A tyrosine on a β-strand is the landmark of this site, with two lysines nearby and an open strand edge alongside. It belongs to a Streptomyces protein of peptidase inhibitor family I36, and the sequence may cover just one domain.

Target: MIFRRTVYAAVGGLIAAGTLTATAPTASAATGCEATTKSWTCSVSWGSSKGDFTGSGSSTHAKGWVKDDDDDGDCVQIVITWYGSGGKKDTDYSPQACPQGNKDTFDKMPGDSPYWSPSAVKIAIQKV

Starting design, a 64-residue minibinder: QIFVFQTPNGDAVYFPPDDDDDDEFDEILALIAEDSGMDPEEYAEFAERARRERRRALRRLRRQ

Structure prediction before any mutation:
Amino acid sequence: MIFRRTVYAAVGGLIAAGTLTATAPTASAATGCEATTKSWTCSVSWGSSKGDFTGSGSSTHAKGWVKDDDDDGDCVQIVITWYGSGGKKDTDYSPQACPQGNKDTFDKMPGDSPYWSPSAVKIAIQKV
Amino acid sequence: QIFVFQTPNGDAVYFPPDDDDDDEFDEILALIAEDSGMDPEEYAEFAERARRERRRALRRLRRQ
């Protein structure tokens, strides 16, 4: 009971206001992206993305969208890096989504004919 | 069976193969760390976390 007040604005208007506790809900990881073996979500102040990993082996797909969430003249892009056995690596780039509010879809696979079976994937969001 | 770990510029997700191989796992960790610009100390911590999670996952499978 009492304990709950420490969060609130024991703020003493001014002083606790410096705690900026209201910003916590926007953190989706230090990098802005969170992923599982099934899907990913990216959310930063200037862009967002969501998608799914489907298929298996050399027919694995990363399908999703990227959206520009800021009107600062920059575009937003997802970078997908695939890693495989024998030192295989492939980097795929989503479309550049801009202006603000614009959403672009993509479907990327590891490799470039021939496609190969990934052991891992990294999802990152960037401003371009 | 999969684990997720953060890198300086994004989350990495490991897709377990049909036959899990320690050497392949270490190879993949090294590729991710190099690509993510980890220095040796960051890599050591990253790899230790990843190996620990892999050991836990294997123990869970054995209990089934």

Every structure and binding call here comes from prediction, and none is measured. At the start, the binder's second strand pairs with target Ser119, Val121 and Ile123, while its first helix covers target Tyr83 and offers Asp35 to target Lys89 and Lys122. All swaps are made in the binder, and each design is compared with the running best.

## Design 1

The binding call for valine 4 to alanine with glutamine 6 to proline is no predicted change. The shorter Ala4 only grazes target Ala35, where valine rested, and position 6 has no steady partner either way. Neither seems to carry much load here, and the starting design remains the running best.

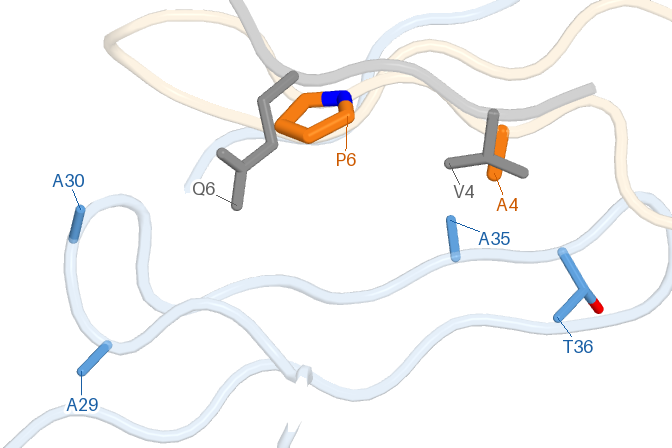
Valine 4 to alanine and glutamine 6 to proline near target Ala35 and Thr36, with old side chains gray, new ones orange and target residues blue. Dashes in these pictures mark polar contacts in a single prediction; the text follows the consensus of the predictions, so the two can differ.

## Design 2

Isoleucine 2 to phenylalanine, tyrosine 14 to phenylalanine and proline 16 to valine: a far better predicted binder, and the new running best.

The binder's strand slides one residue along the target. Phe14 takes over the backbone pairing with target Val121 from Val13, and Val16 takes target Ser119 from Phe15. Where Tyr14 met only Ser119, Phe14 lies in a pocket of target Ala35, Lys38, Ser39, Trp40, Phe53 and Ile123. Binder Phe2 reaches target Lys38 and Phe53, well beyond isoleucine's faint touch on Thr37, and binder Gln6 and Gly10 hydrogen bond to the backbone of target Cys33.

Dropping a hydroxyl plausibly eases burial of the ring, and valine supplies the backbone NH that proline lacks, but the three swaps share the credit.

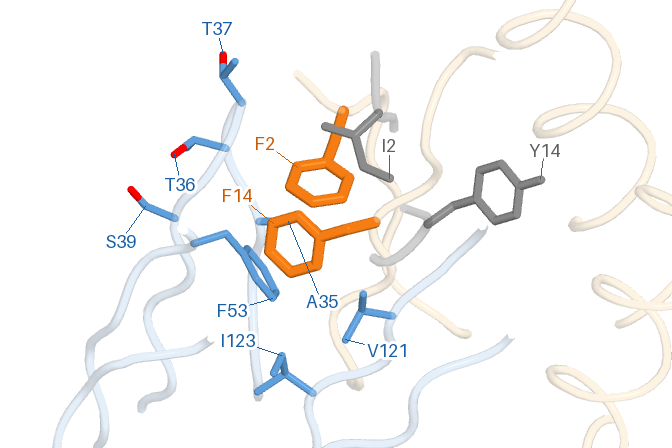
Tyrosine 14 to phenylalanine and isoleucine 2 to phenylalanine by target Ala35, Thr37, Phe53 and Ile123, with the old binder overlaid on the new pose.

## Design 3

Phenylalanine 5 to valine with aspartate 11 to histidine probably impairs binding greatly, by prediction. Position 5 had little contact to lose. His11 gives up aspartate's salt bridge to target Lys122 and meets target Glu34 instead, while binder Val13 pairs with target Val121 again. The acid may help hold the new strand alignment.

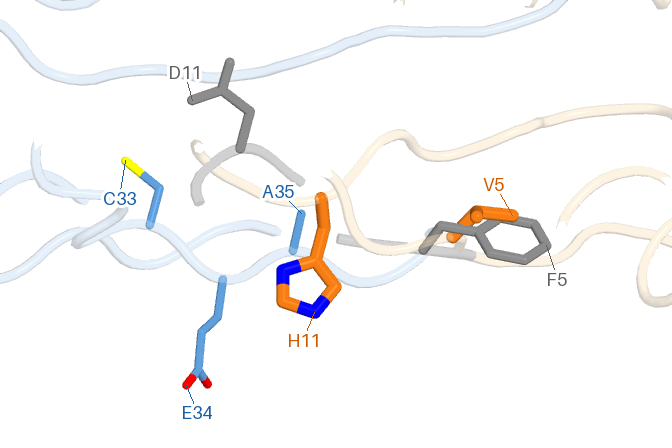
Aspartate 11 to histidine and phenylalanine 5 to valine near target Cys33, Glu34 and Ala35, with the old binder overlaid on the new pose.

## Design 4

The computed call for glycine 10 to proline, alanine 12 to glycine and glutamate 27 to methionine is a large loss. Pro10 lacks glycine's backbone bond to target Cys33, and Gly12 loses alanine's contact with target Cys33, Glu34 and Ala35. Met27 settles against target Gly86 and Gly87, but the binder moves. Proline and glycine are both poor strand formers, which may outweigh that added contact.

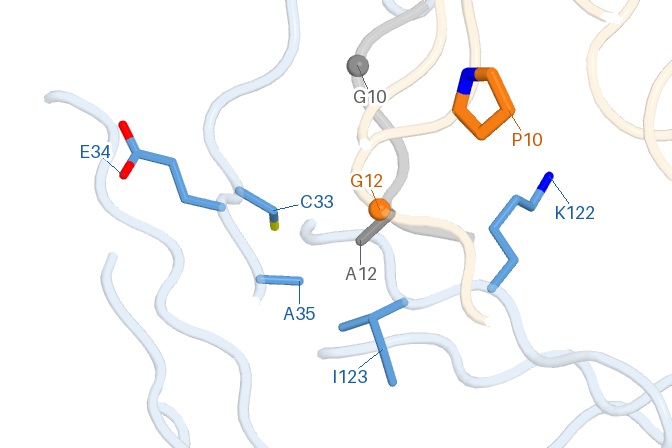
Alanine 12 to glycine and glycine 10 to proline beside target Cys33, Ala35, Lys122 and Ile123.

## Design 5

Aspartate 39 to glycine and glutamate 42 to serine: no change in predicted binding. These loop and second-helix positions stay clear of the target before and after. Binder Phe2 lets go of target Lys38, so that contact looks dispensable. The swaps are not kept.

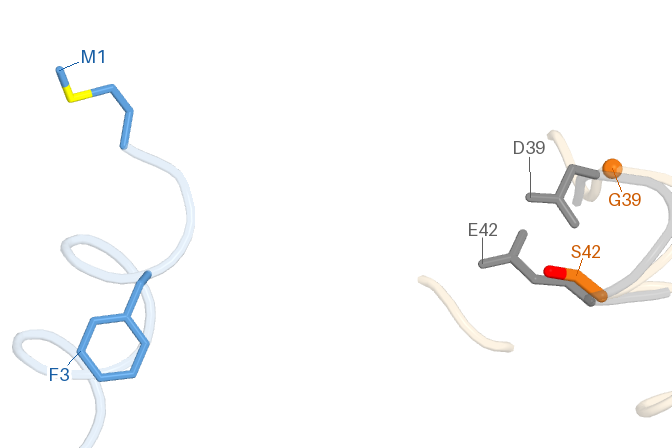
Aspartate 39 to glycine and glutamate 42 to serine, with target Met1 and Phe3.

## Design 6

Valine 13 to serine with glutamate 24 to tyrosine is expected to impair binding severely. Tyr24 adds hydrogen bonds to target Ser85 and Ser119, where glutamate simply lay against Ser85. Ser13, however, leaves valine's place against target Lys122 and pairs with target Val121, as binder Asp11 returns to target Ile123. The extra bonds apparently cannot pay for sliding back to the starting alignment.

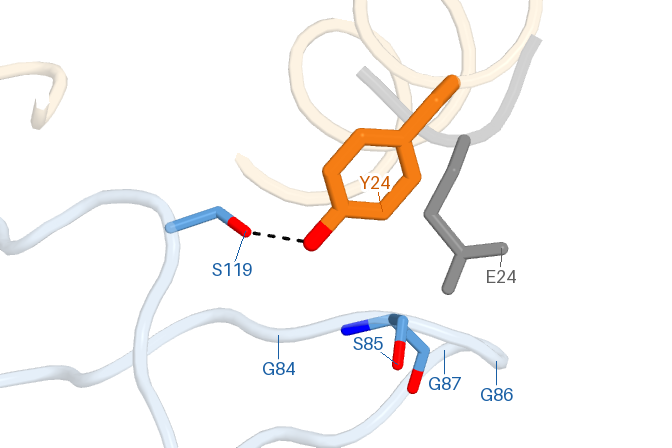
Glutamate 24 to tyrosine near target Ser85, Gly86 and Ser119.

## Design 7

The binding call for phenylalanine 14 to valine with isoleucine 32 to tyrosine is a large predicted loss. Val14 keeps the backbone pairing and touches target Phe53, but falls short of target Trp40 and Ile123. Tyr32 retains isoleucine's contact with target Tyr83 and adds Lys122, which loses its salt bridge to binder Asp11. An underfilled pocket is a likely cause, though the tyrosine may contribute.

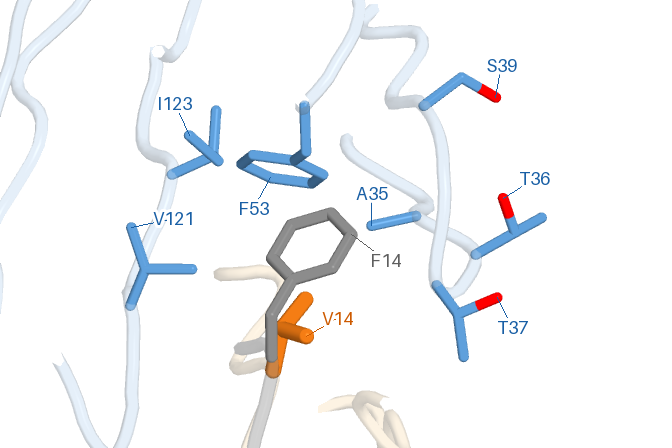
Phenylalanine 14 to valine among target Ala35, Phe53, Val121 and Ile123.

## Design 8

Glutamine 6 to lysine and phenylalanine 15 to histidine: a much worse binder in the model. Lys6 loses glutamine's hydrogen bond to target Cys33. His15 leaves phenylalanine's spot on target Ala120 and pairs with target Ser119, another sign of the starting alignment. Either swap could be what lets the strand slip.

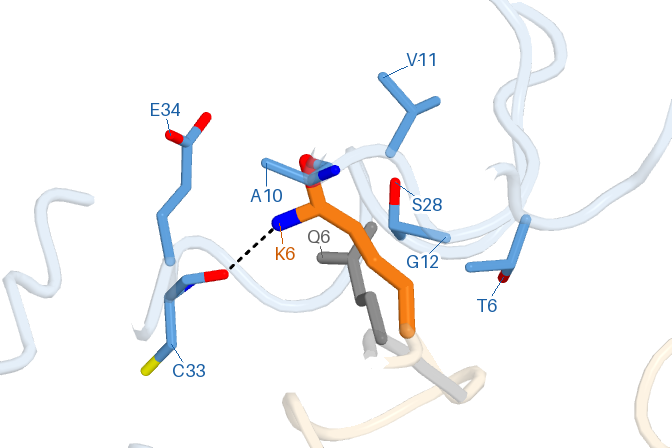
Glutamine 6 to lysine near target Cys33 and Glu34.

## Design 9

Alanine 12 to aspartate, glutamate 24 to lysine and leucine 31 to valine are predicted to impair binding greatly. Asp12 keeps its backbone bond to target Ile123 but withdraws from target Cys33 and Glu34. Lys24 loosens from target Ser85, while Val31 still meets target Tyr83. A charge in alanine's snug position, near an acidic target residue, is a plausible but untested cause.

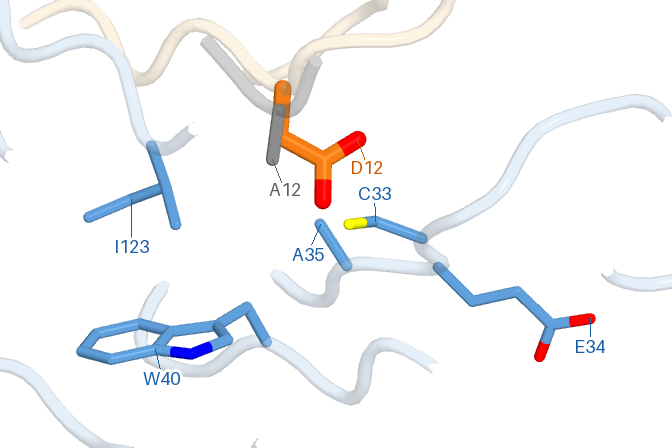
Alanine 12 to aspartate beside target Cys33, Glu34, Trp40 and Ile123.

## Design 10

The modelled call for phenylalanine 14 to glutamine, glutamate 27 to asparagine and isoleucine 32 to methionine is a large loss. Gln14 finds a hydrogen bond to the backbone of target Thr36 but misses target Trp40 and Ile123. Position 27 had almost no contact, and Met32 stays on target Tyr83. As with valine, the pocket seems to miss the ring, although both designs also alter position 32.

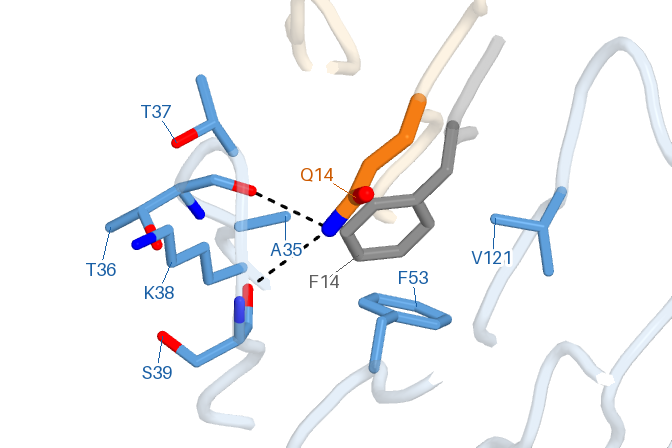
Phenylalanine 14 to glutamine among target Ala35, Thr36, Phe53 and Val121.

## Design 11

Glutamine 1 to glutamate and valine 13 to phenylalanine: a worse predicted binder. Position 1 still only skims target Thr37. Phe13 leans on target Lys122 as valine did, but binder Asp11 loses both its salt bridge to that lysine and its contact with target Ala124. The larger ring may disturb the neighbouring charge pair.

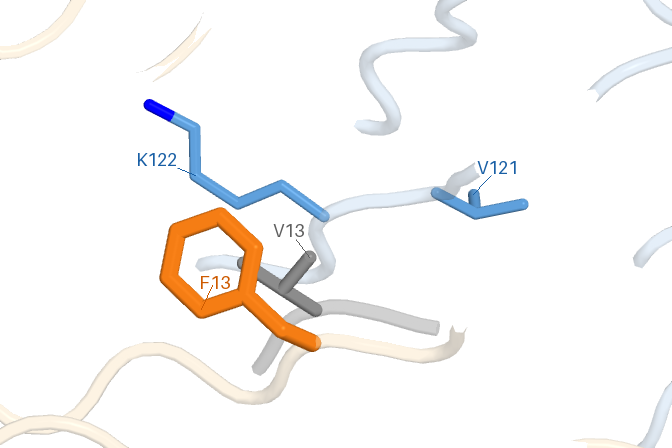
Valine 13 to phenylalanine next to target Val121 and Lys122.

## Design 12

Phenylalanine 2 to methionine, valine 16 to threonine and serine 36 to lysine probably weaken binding a great deal, going by the prediction. Met2 retains only target Phe53, and Thr16 keeps the backbone bond to target Ser119 without valine's close fit. Lys36 brings a positive charge close to target Lys122, whose salt bridge to binder Asp11 disappears. Repulsion and thinner packing could both matter.

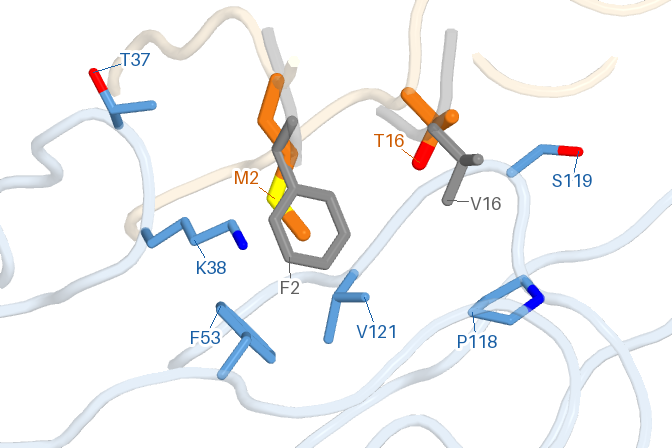
Phenylalanine 2 to methionine and valine 16 to threonine near target Thr37, Phe53 and Ser119.

## Design 13

The binding call for alanine 12 to phenylalanine with valine 13 to phenylalanine is a large computed loss. Phe12 reaches past alanine's partners to target Trp40 and Cys42, and Phe13 stays on target Lys122. Yet the binder is displaced, and its Gln6 loses target Cys33. The drop exceeds that of design 11, which also carries Phe13, suggesting that position 12 has too little room for a ring.

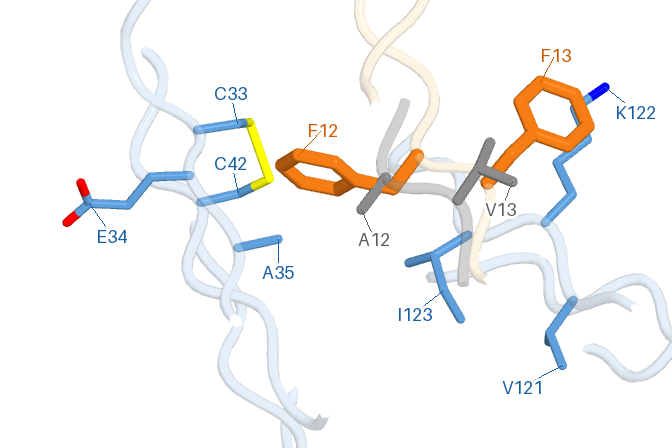
Phenylalanine replacing alanine 12 and valine 13, by target Cys33, Cys42, Lys122 and Ile123.

## Design 14

Leucine 31 to glutamate and glutamate 42 to aspartate: a better predicted binder, and both swaps enter the running best. Glu31 keeps leucine's contact with target Tyr83 and adds a salt bridge to target Lys89. Position 42 remains away from the target, so the likelier source is position 31, where a polar side chain may suit the charged neighbour better than leucine does.

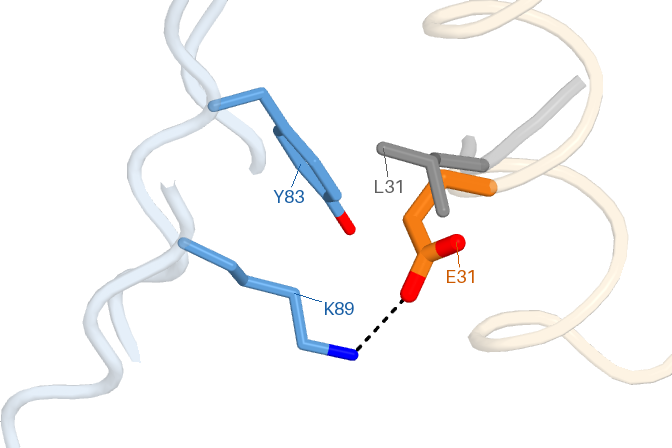
Leucine 31 to glutamate beside target Tyr83 and Lys89.

## Design 15

Phenylalanine 5 to alanine with aspartate 19 to alanine is predicted to improve binding, and this becomes the running best. Ala19 nestles against target Ser119, where aspartate had no lasting contact, and binder Ser36 gains a hydrogen bond to target Lys122. Ala5 gives up only a faint touch on target Ala35. Removing a charge from the very acidic binder loop may let it lie closer, though neither swap is tested alone.

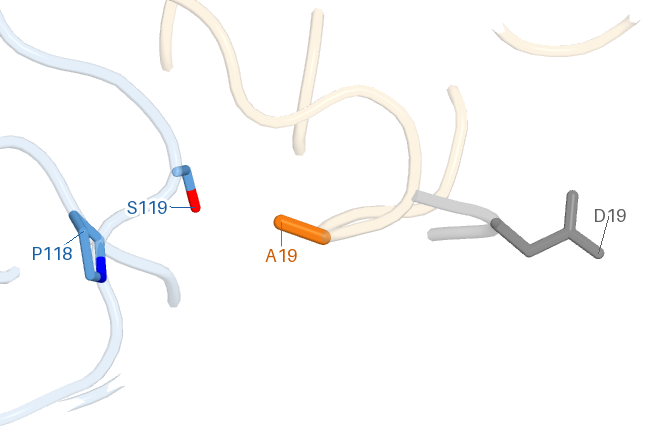
Aspartate 19 to alanine near target Pro118 and Ser119, with the old binder overlaid on the new pose.

## Design 16

The computed call for alanine 12 to proline with serine 36 to glutamate is no change. Pro12 still touches target Cys33 and keeps a backbone bond to target Ile123, presumably through its carbonyl. Glu36 turns serine's hydrogen bond to target Lys122 into a salt bridge, while binder Gln6 and Gly10 release Cys33. These effects may cancel, and neither swap is kept.

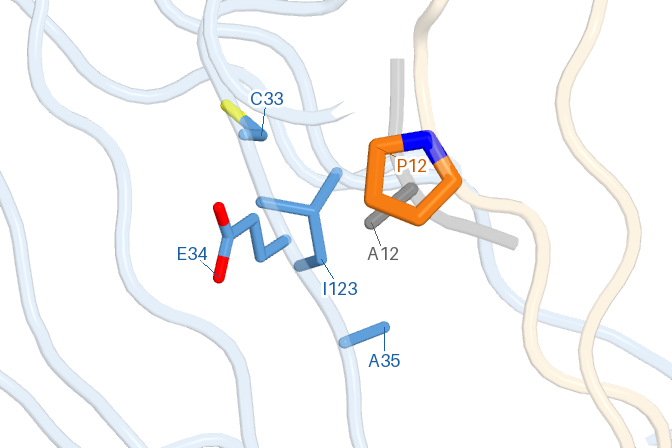
Alanine 12 to proline beside target Cys33, Ala35 and Ile123.

## Design 17

Asparagine 9 to arginine and alanine 19 to isoleucine: a worse binder by prediction. Arg9 hydrogen bonds through its backbone to target Thr31, which asparagine only brushed, and Ile19 stays on target Ser119. Meanwhile binder Ala12 loses target Glu34 and Ala35, and binder Asp20 loses its bond to target Ser85. Added bulk in either loop may unsettle its neighbours.

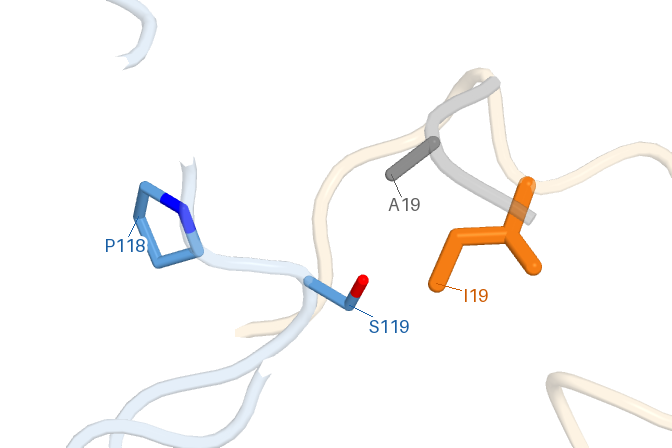
Alanine 19 to isoleucine near target Pro118 and Ser119.

## Design 18

Alanine 12 to proline with glutamate 31 to serine probably makes no difference to predicted binding, and the running best stands. Pro12 again fits by target Cys33 and Ile123. Ser31 stays on target Tyr83 but forfeits the salt bridge to target Lys89, against which binder Asp35 now rests. That bridge thus looks optional, and polarity may matter more than charge at position 31.

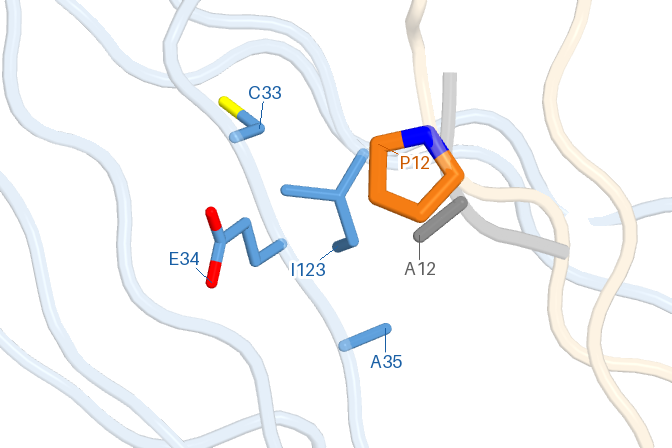
Alanine 12 to proline among target Cys33, Glu34, Ala35 and Ile123.

## Design 19

The binding call for valine 4 to alanine with aspartate 11 to leucine is a large predicted loss. Ala4 loosens from target Ala35. Leu11 abandons target Lys122 for the space by target Cys33, Glu34 and Ala35, displacing binder Ala12, and binder Val13 pairs with target Val121 again. Ala4 was tolerated in design 1, albeit in the starting alignment, so suspicion falls on losing the aspartate, as in design 3.

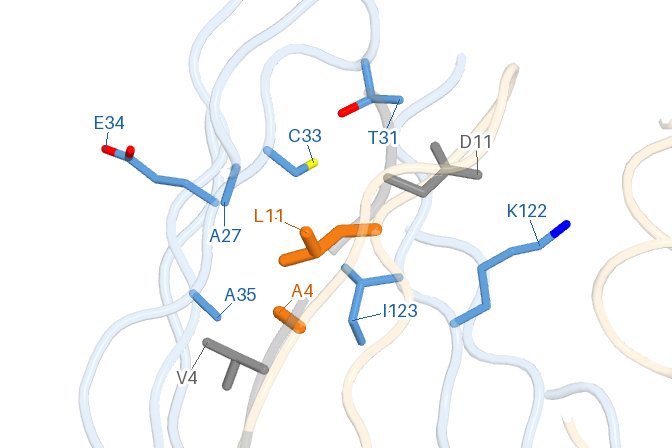
Aspartate 11 to leucine and valine 4 to alanine near target Cys33, Ala35, Lys122 and Ile123.

## The overall best

Design 15 is the overall best, with a confidently modelled interface and far better predicted binding than the start. It carries Phe2, Phe14 and Val16 from design 2, Glu31 and Asp42 from design 14, and its own Ala5 and Ala19.

Final design: QFFVAQTPNGDAVFFVPDADDDDEFDEILAEIAEDSGMDPEDYAEFAERARRERRRALRRLRRQ

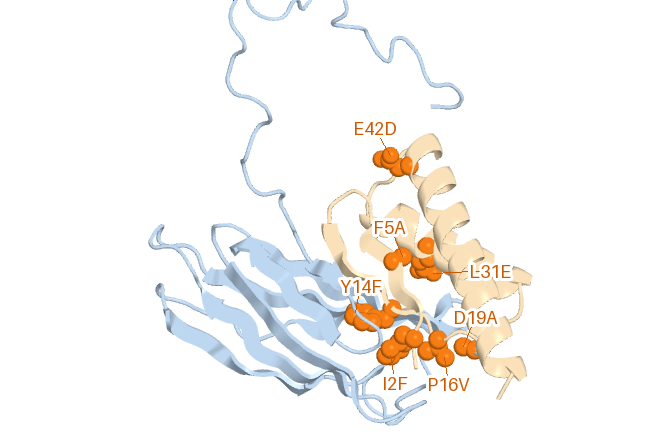
The final complex, with the target pale blue, the binder pale orange and side chains that differ from the start as orange spheres.

## What this target wants

The predictions favor a strand in one particular alignment, with binder positions 12, 14 and 16 pairing with target Ile123, Val121 and Ser119. Phenylalanine at 14 fills the pocket by target Trp40 and Phe53, with binder Phe2 alongside. Position 12 suits a compact nonpolar residue, alanine or proline. An aspartate at 11 and a valine at 13 meet target Lys122, and binder Gln6 and Gly10 reach target Cys33.

Beyond the strand, they favor alanine at 19 and a helix that covers target Tyr83 with Ile28 and Ile32. Polar or acidic side chains at 31, 35 and 36 suit target Lys89 and Lys122, while binder positions 39 and 42 tolerate change.

Since the swaps come in groups, the cautions are inferences. The predictions disfavor a smaller or polar residue at 14, glycine, charge or bulk at 12, a ring at 13, losing the acid at 11, and a positive charge beside target Lys122. Extra contacts do not rescue predicted binding when the strand slips back to its starting alignment.